Substitutions in a minibinder against a NadR/Ttd14 AAA domain protein

The target was the NadR/Ttd14 AAA domain-containing protein from Actinomycetes.

Target sequence: MGGSPVIIAIEGVSCSGKTTLATRLADPFGWQVVPCYYHVAADPGLLGEPLATSEDEQLAALTAHLLVEAERRHRADAALARDGAVILDRSIDTLLAHLTAVGQLQGLDVPATVSRARTLIDQAVSAGTAVVPDLTLLLIATPTALATRGVTRPDVPRLYYDPNFAAHFNQYFADPISPRCMRLDANADPAALLSTARTAISRTAGILAEEA

Starting minibinder sequence: MGEFYRALFALAEKLAARYKRLADEDGSDDHRKAAKLARLMLAQAKFLYGRRDSFSDSDNRNIMELFVTELRLAFPNATPEEEAMIERLERLAQ

Every structure and binding effect described here was predicted by computation, not measured.

The first mutant, Phe55→Ile, was predicted to bind far more weakly than the starting design. Phe55, in a binder loop, had rested against target Ala70 and His74, and with isoleucine the binder could not be placed reliably on the target. The smaller, branched side chain probably could not cover the surface that the ring did.

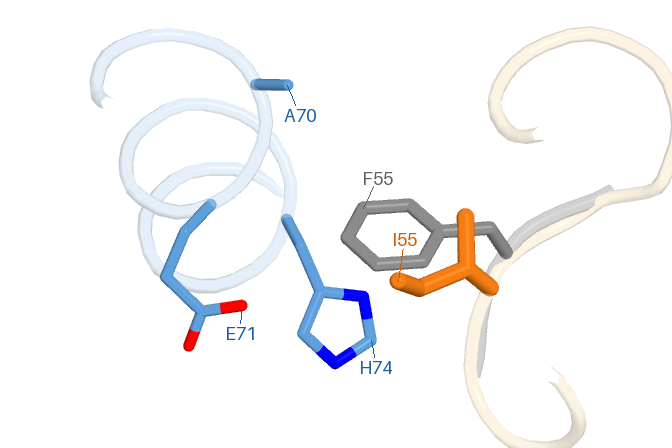
Phe55→Ile laid onto the parent's pose, with the old side chain gray, the new one orange, and target Ala70, Glu71 and His74 blue. Only one of the repeated predictions is pictured each time, with dashes for its possible hydrogen bonds; the discussion ignores those that don't recur across predictions.

Leu73→Gln, in binder helix 3, was predicted to be strongly deleterious. Leucine had met target Leu59 and Ala60, whereas the mutant gave no trustworthy binding arrangement. A polar amide is presumably a poor partner for those nonpolar side chains.

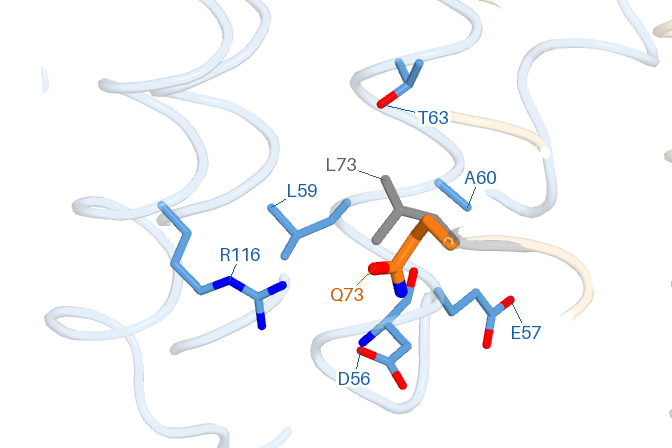
Leu73→Gln laid onto the parent's pose, near target Asp56, Leu59 and Ala60.

With Glu70→Leu, also in helix 3, the binder was predicted to bind far more tightly. Glutamate had touched target Ala60 and Thr63 and hydrogen-bonded to the backbone of Ala64, while leucine kept only the Ala60 contact. The likely gain, despite the lost bond, was that a charge no longer had to shed water against a largely nonpolar surface. This mutant became the parent sequence.

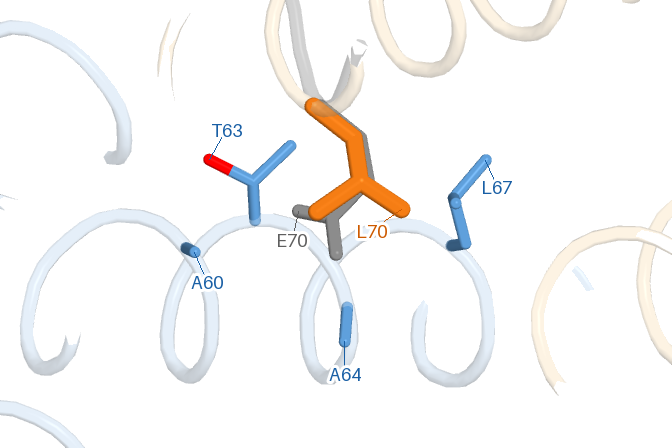
Glu70→Leu beside target Ala60, Thr63, Ala64 and Leu67.

Arg51→Gln, in binder helix 2, greatly weakened predicted binding. Arginine had formed a salt bridge with target Glu71 and a hydrogen bond with His74; the shorter, uncharged glutamine only grazed Glu71. Binder Arg32 and Lys33 gained salt bridges elsewhere, while Leu40 and Gln44 lost contacts, suggesting that the original charge pair helped position the helix.

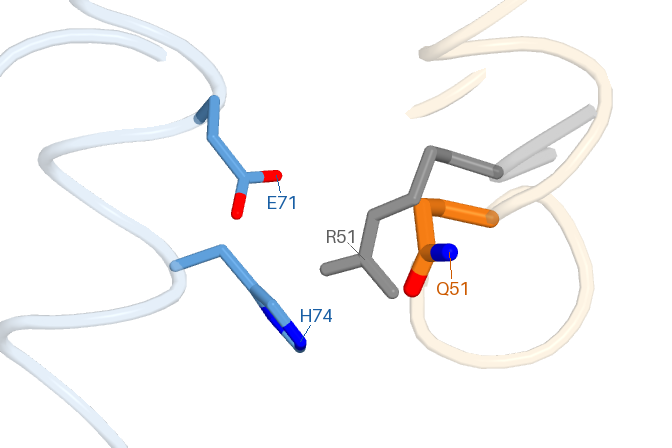
Arg51→Gln with target Glu71 and His74.

The Leu73→Arg mutant was predicted to bind more weakly than the parent sequence. Arginine still lay against target Leu59 and Ala60, although binder Asp59 lost contact with target Thr129. Its hydrocarbon stem may have partly imitated leucine, at the cost of bringing a charge to a nonpolar patch.

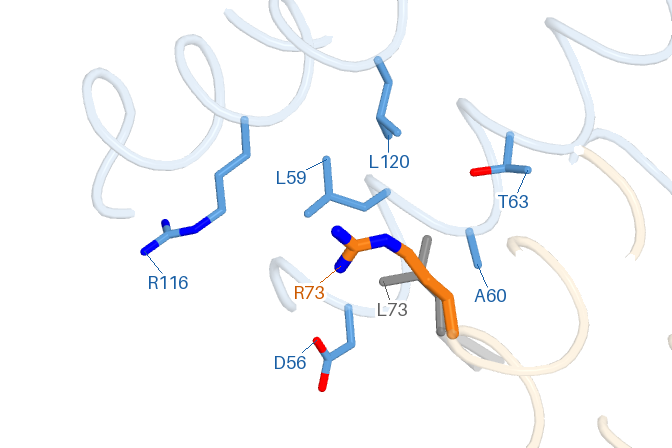
Leu73→Arg near target Asp56, Leu59, Ala60 and Arg116.

Leu66→Lys, in binder helix 3, was predicted to be deleterious. The leucine had faced the target's own Leu66 and Leu67, and lysine kept both contacts while adding Thr63. Placing a charge beside two leucines plausibly cost more than the added contact repaid.

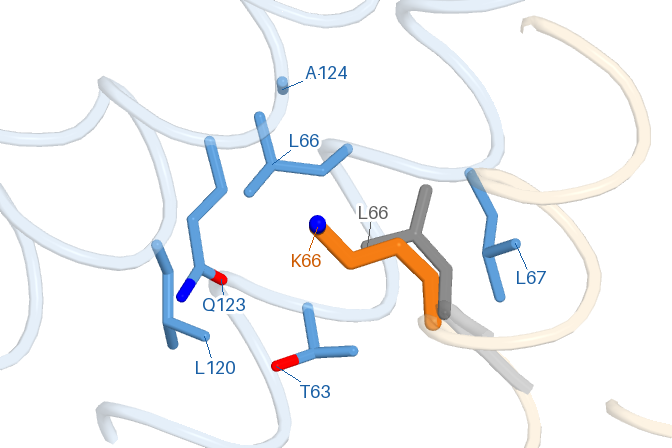
Binder Leu66→Lys with target Thr63, Leu66 and Leu67.

Ala43→Lys, in helix 2, was predicted to be neutral. Alanine had scarcely reached target Ala42, whereas lysine leaned on it and formed a salt bridge with target Asp43. Charge pairs open to water often yield little net energy, which may have applied here. The substitution was not kept.

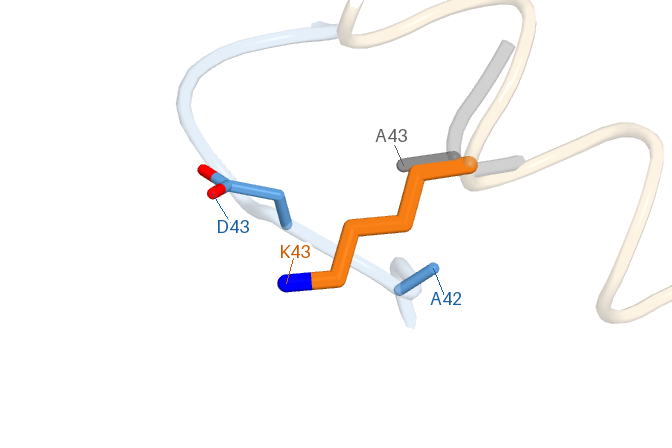
Ala43→Lys beside target Ala42 and Asp43.

Weaker binding was predicted for Ile63→Tyr in helix 3. Tyrosine retained isoleucine's contact with target Ala70 and also reached Thr129. However, binder Phe55 came away from target Ala70, and binder Asn62 from target Ala127, so the bulky ring may have crowded its neighbours.

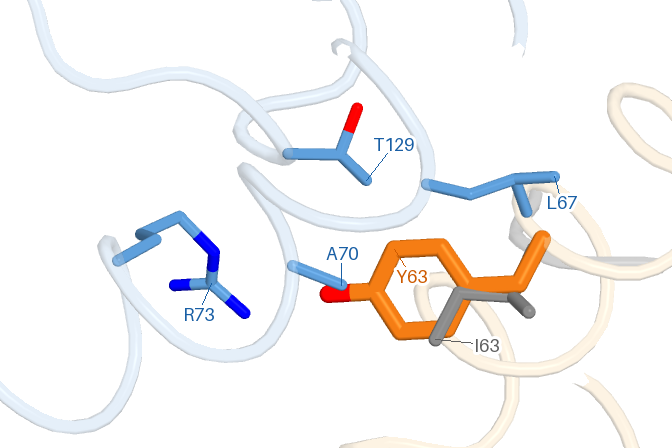
Ile63→Tyr among target Leu67, Ala70, Arg73 and Thr129.

The binder substitution Leu66→Gln was predicted to be deleterious. Glutamine touched target Leu66 and Leu67 just as leucine had, so lost contacts did not explain the result. Its polar amide may have been less well suited to that hydrophobic surface.

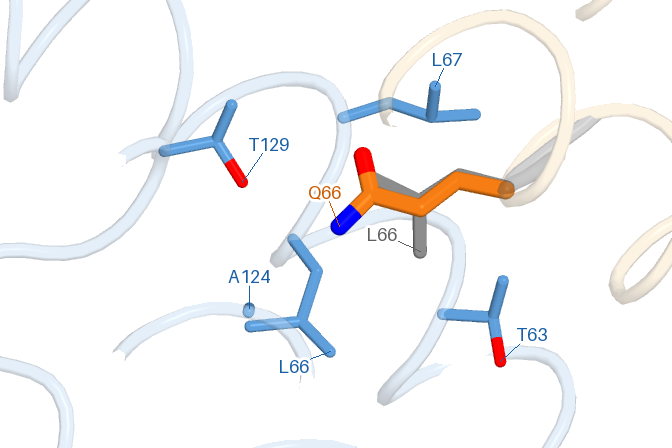
Binder Leu66→Gln near target Thr63, Leu66 and Leu67.

Leu73→Phe was predicted to bind far more weakly. The ring kept target Leu59 but exchanged Ala60 for Leu120, and the binder shifted, with its Leu40 and Gln44 losing contacts. Hydrophobic character alone seemed insufficient at this position, where leucine's size and shape probably mattered too.

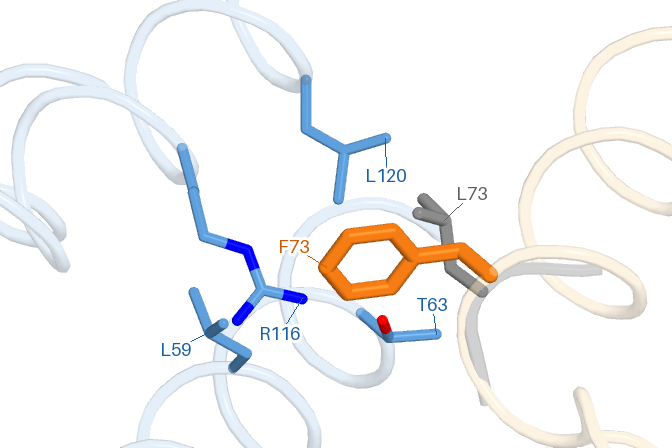
Leu73→Phe with the parent laid onto the new pose, near target Leu59, Thr63, Arg116 and Leu120.

Leu37→Lys, in helix 2, left predicted binding essentially unchanged. Leucine had only brushed target Leu46, and lysine made no lasting contact, so there was apparently little to lose. The parent sequence kept its leucine.

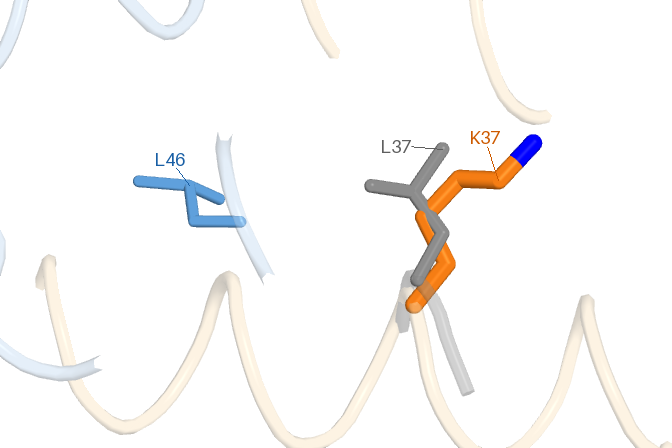
Leu37→Lys beside target Leu46.

Leu70→Val was predicted to be strongly deleterious. Valine contacted target Thr63 and Leu67 in place of Ala60, and contacts along binder helix 2 were rearranged. Valine is shorter than leucine, and its branch next to the backbone suits helices less well; either property could have contributed.

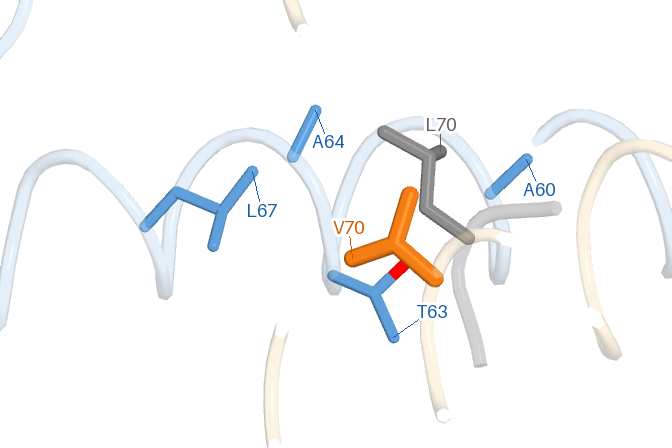
Leu70→Val with target Ala60, Thr63, Ala64 and Leu67.

Phe55→Ile, now made in the parent sequence carrying Leu70, was again predicted to bind far more weakly. Phenylalanine had rested on target Ala70, but isoleucine found no steady partner, and binder Leu48 lost contact with target Leu67. The improvement at position 70 had apparently not made the ring dispensable.

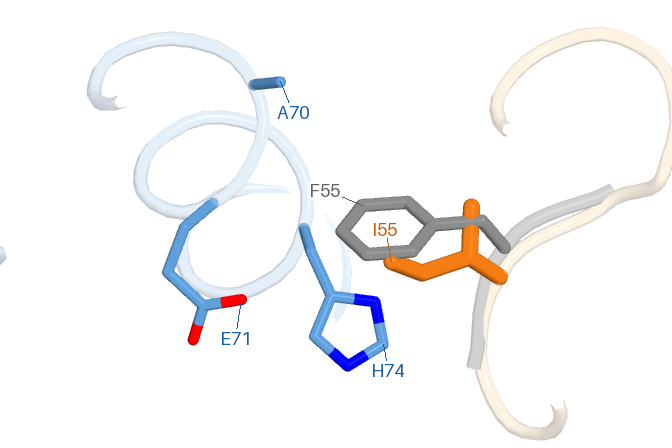
Phe55→Ile near target Ala70, Glu71 and His74.

The prediction for Phe47→Tyr, in helix 2, was neutral. Tyrosine preserved the ring's contact with target Glu71, reached Ala42, and hydrogen-bonded to Glu71 and Arg75. Those bonds may merely have replaced bonds to water, and the substitution was not carried forward.

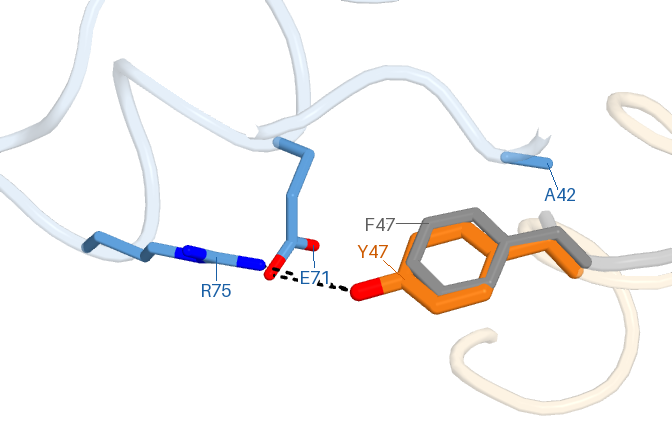
Phe47→Tyr with target Ala42, Glu71 and Arg75.

Leu40→Ala, in helix 2, was predicted to be beneficial. Alanine touched target Asp43, Gly45 and Leu46, as leucine had. Binder Leu37 now settled against target Leu46, and binder Gln44 and Ser58 gained hydrogen bonds to the target backbone at Leu67 and Ala127 respectively, while binder Asn62 lost its bond to Ala127. The smaller side chain may have let the helix sit closer. This mutant became the parent sequence.

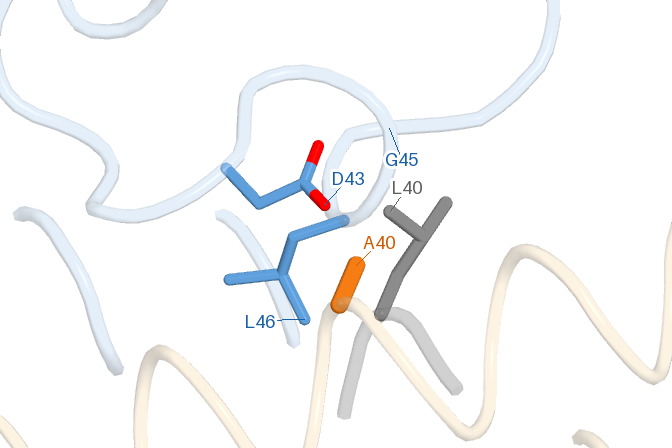
Leu40→Ala beside target Asp43, Gly45 and Leu46.

Much weaker binding was predicted for Lys33→Gly in helix 2. Lysine had lain against target Glu49, whereas glycine made only a glancing contact with Ala60. The binder shifted, losing contacts at Leu37 and Ala40 and bringing its Asp29 and Asp30 near the like charges of target Glu57 and Asp56. Removing a positive side chain beside an acidic surface may have been responsible, as may glycine's tendency to loosen helices.

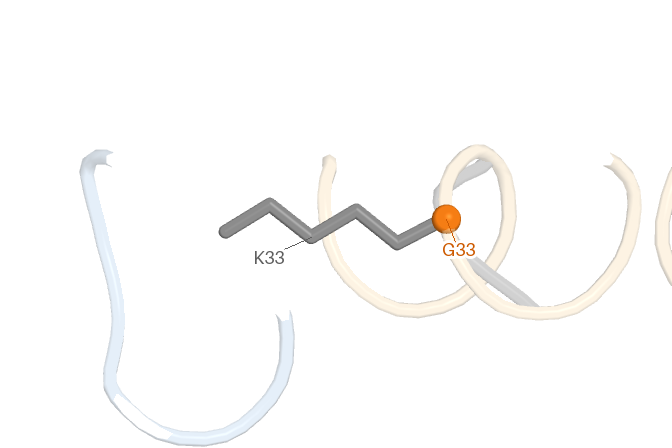
Lys33→Gly with the parent laid onto the new pose and no target residue close enough to draw.

Ser54→Gln, at the end of helix 2, was predicted to be neutral. Glutamine made fuller contact with target His74, which serine had hardly reached, and binder Arg51 gained packing against target Glu71. These contacts brought no clear predicted advantage, and serine stayed.

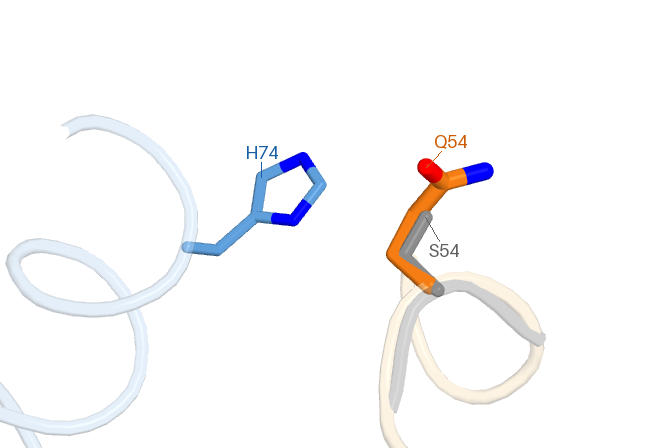
Ser54→Gln beside target His74.

The binder mutant Leu66→Asn was predicted to bind about as tightly as the parent sequence and was not kept. Asparagine held on to target Thr63 and Leu67 but lost target Leu66, while binder Asp59, Asn62 and Leu70 gained contacts that may have compensated. Polarity alone therefore could not explain the lysine and glutamine results. Their greater length might have mattered, although the parent sequence had also changed since they were tried.

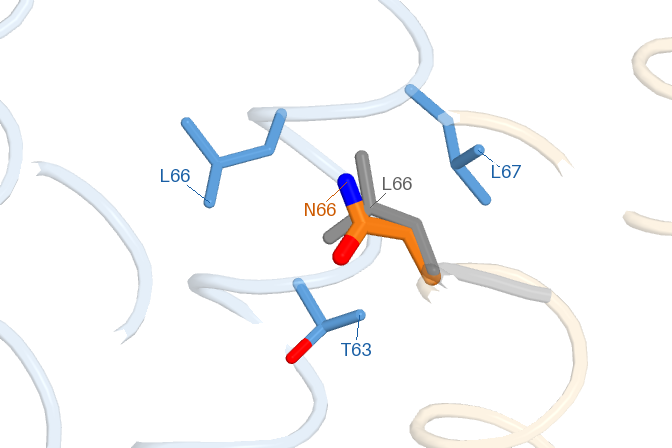
Binder Leu66→Asn with target Thr63, Leu66 and Leu67.

The best design of the series carried Glu70→Leu and Leu40→Ala. Its interface was modelled with confidence, and it was predicted to bind far more tightly than the starting design.

Final minibinder sequence: MGEFYRALFALAEKLAARYKRLADEDGSDDHRKAAKLARAMLAQAKFLYGRRDSFSDSDNRNIMELFVTLLRLAFPNATPEEEAMIERLERLAQ

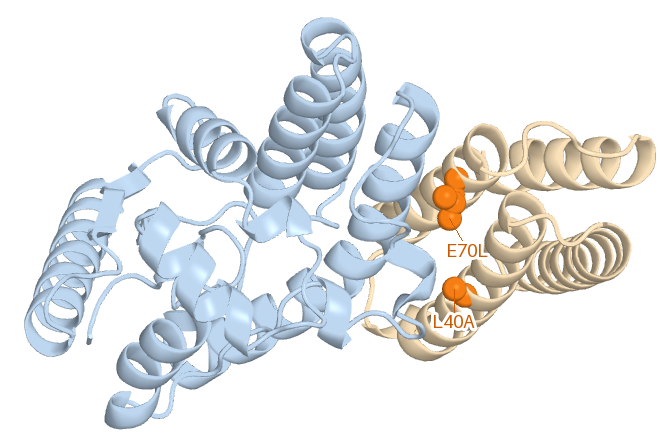
The whole final complex, with the target pale blue, the binder pale orange, and binder Ala40 and Leu70 as orange spheres.

For this target, the predictions favored a binder that presented leucines at positions 70 and 73 of helix 3 to the nonpolar patch around target Leu59 and Ala60. They also favored a phenylalanine ring at 55 and isoleucine at 63 against target Ala70. Leucine suited binder position 66, though asparagine was tolerated. Along helix 2, they favored arginine at 51 to pair with target Glu71, a small alanine at 40 against target Asp43, Gly45 and Leu46, and lysine over glycine at 33.

The predictions disfavored glutamate or valine at binder position 70; glutamine, arginine or phenylalanine at 73; lysine or glutamine at 66; glutamine at 51; isoleucine at 55; and tyrosine at 63. Added contacts from polar side chains at 43, 47 and 54 made little predicted difference, so matching each side chain's size and character to the opposing surface appeared to matter more than accumulating contacts.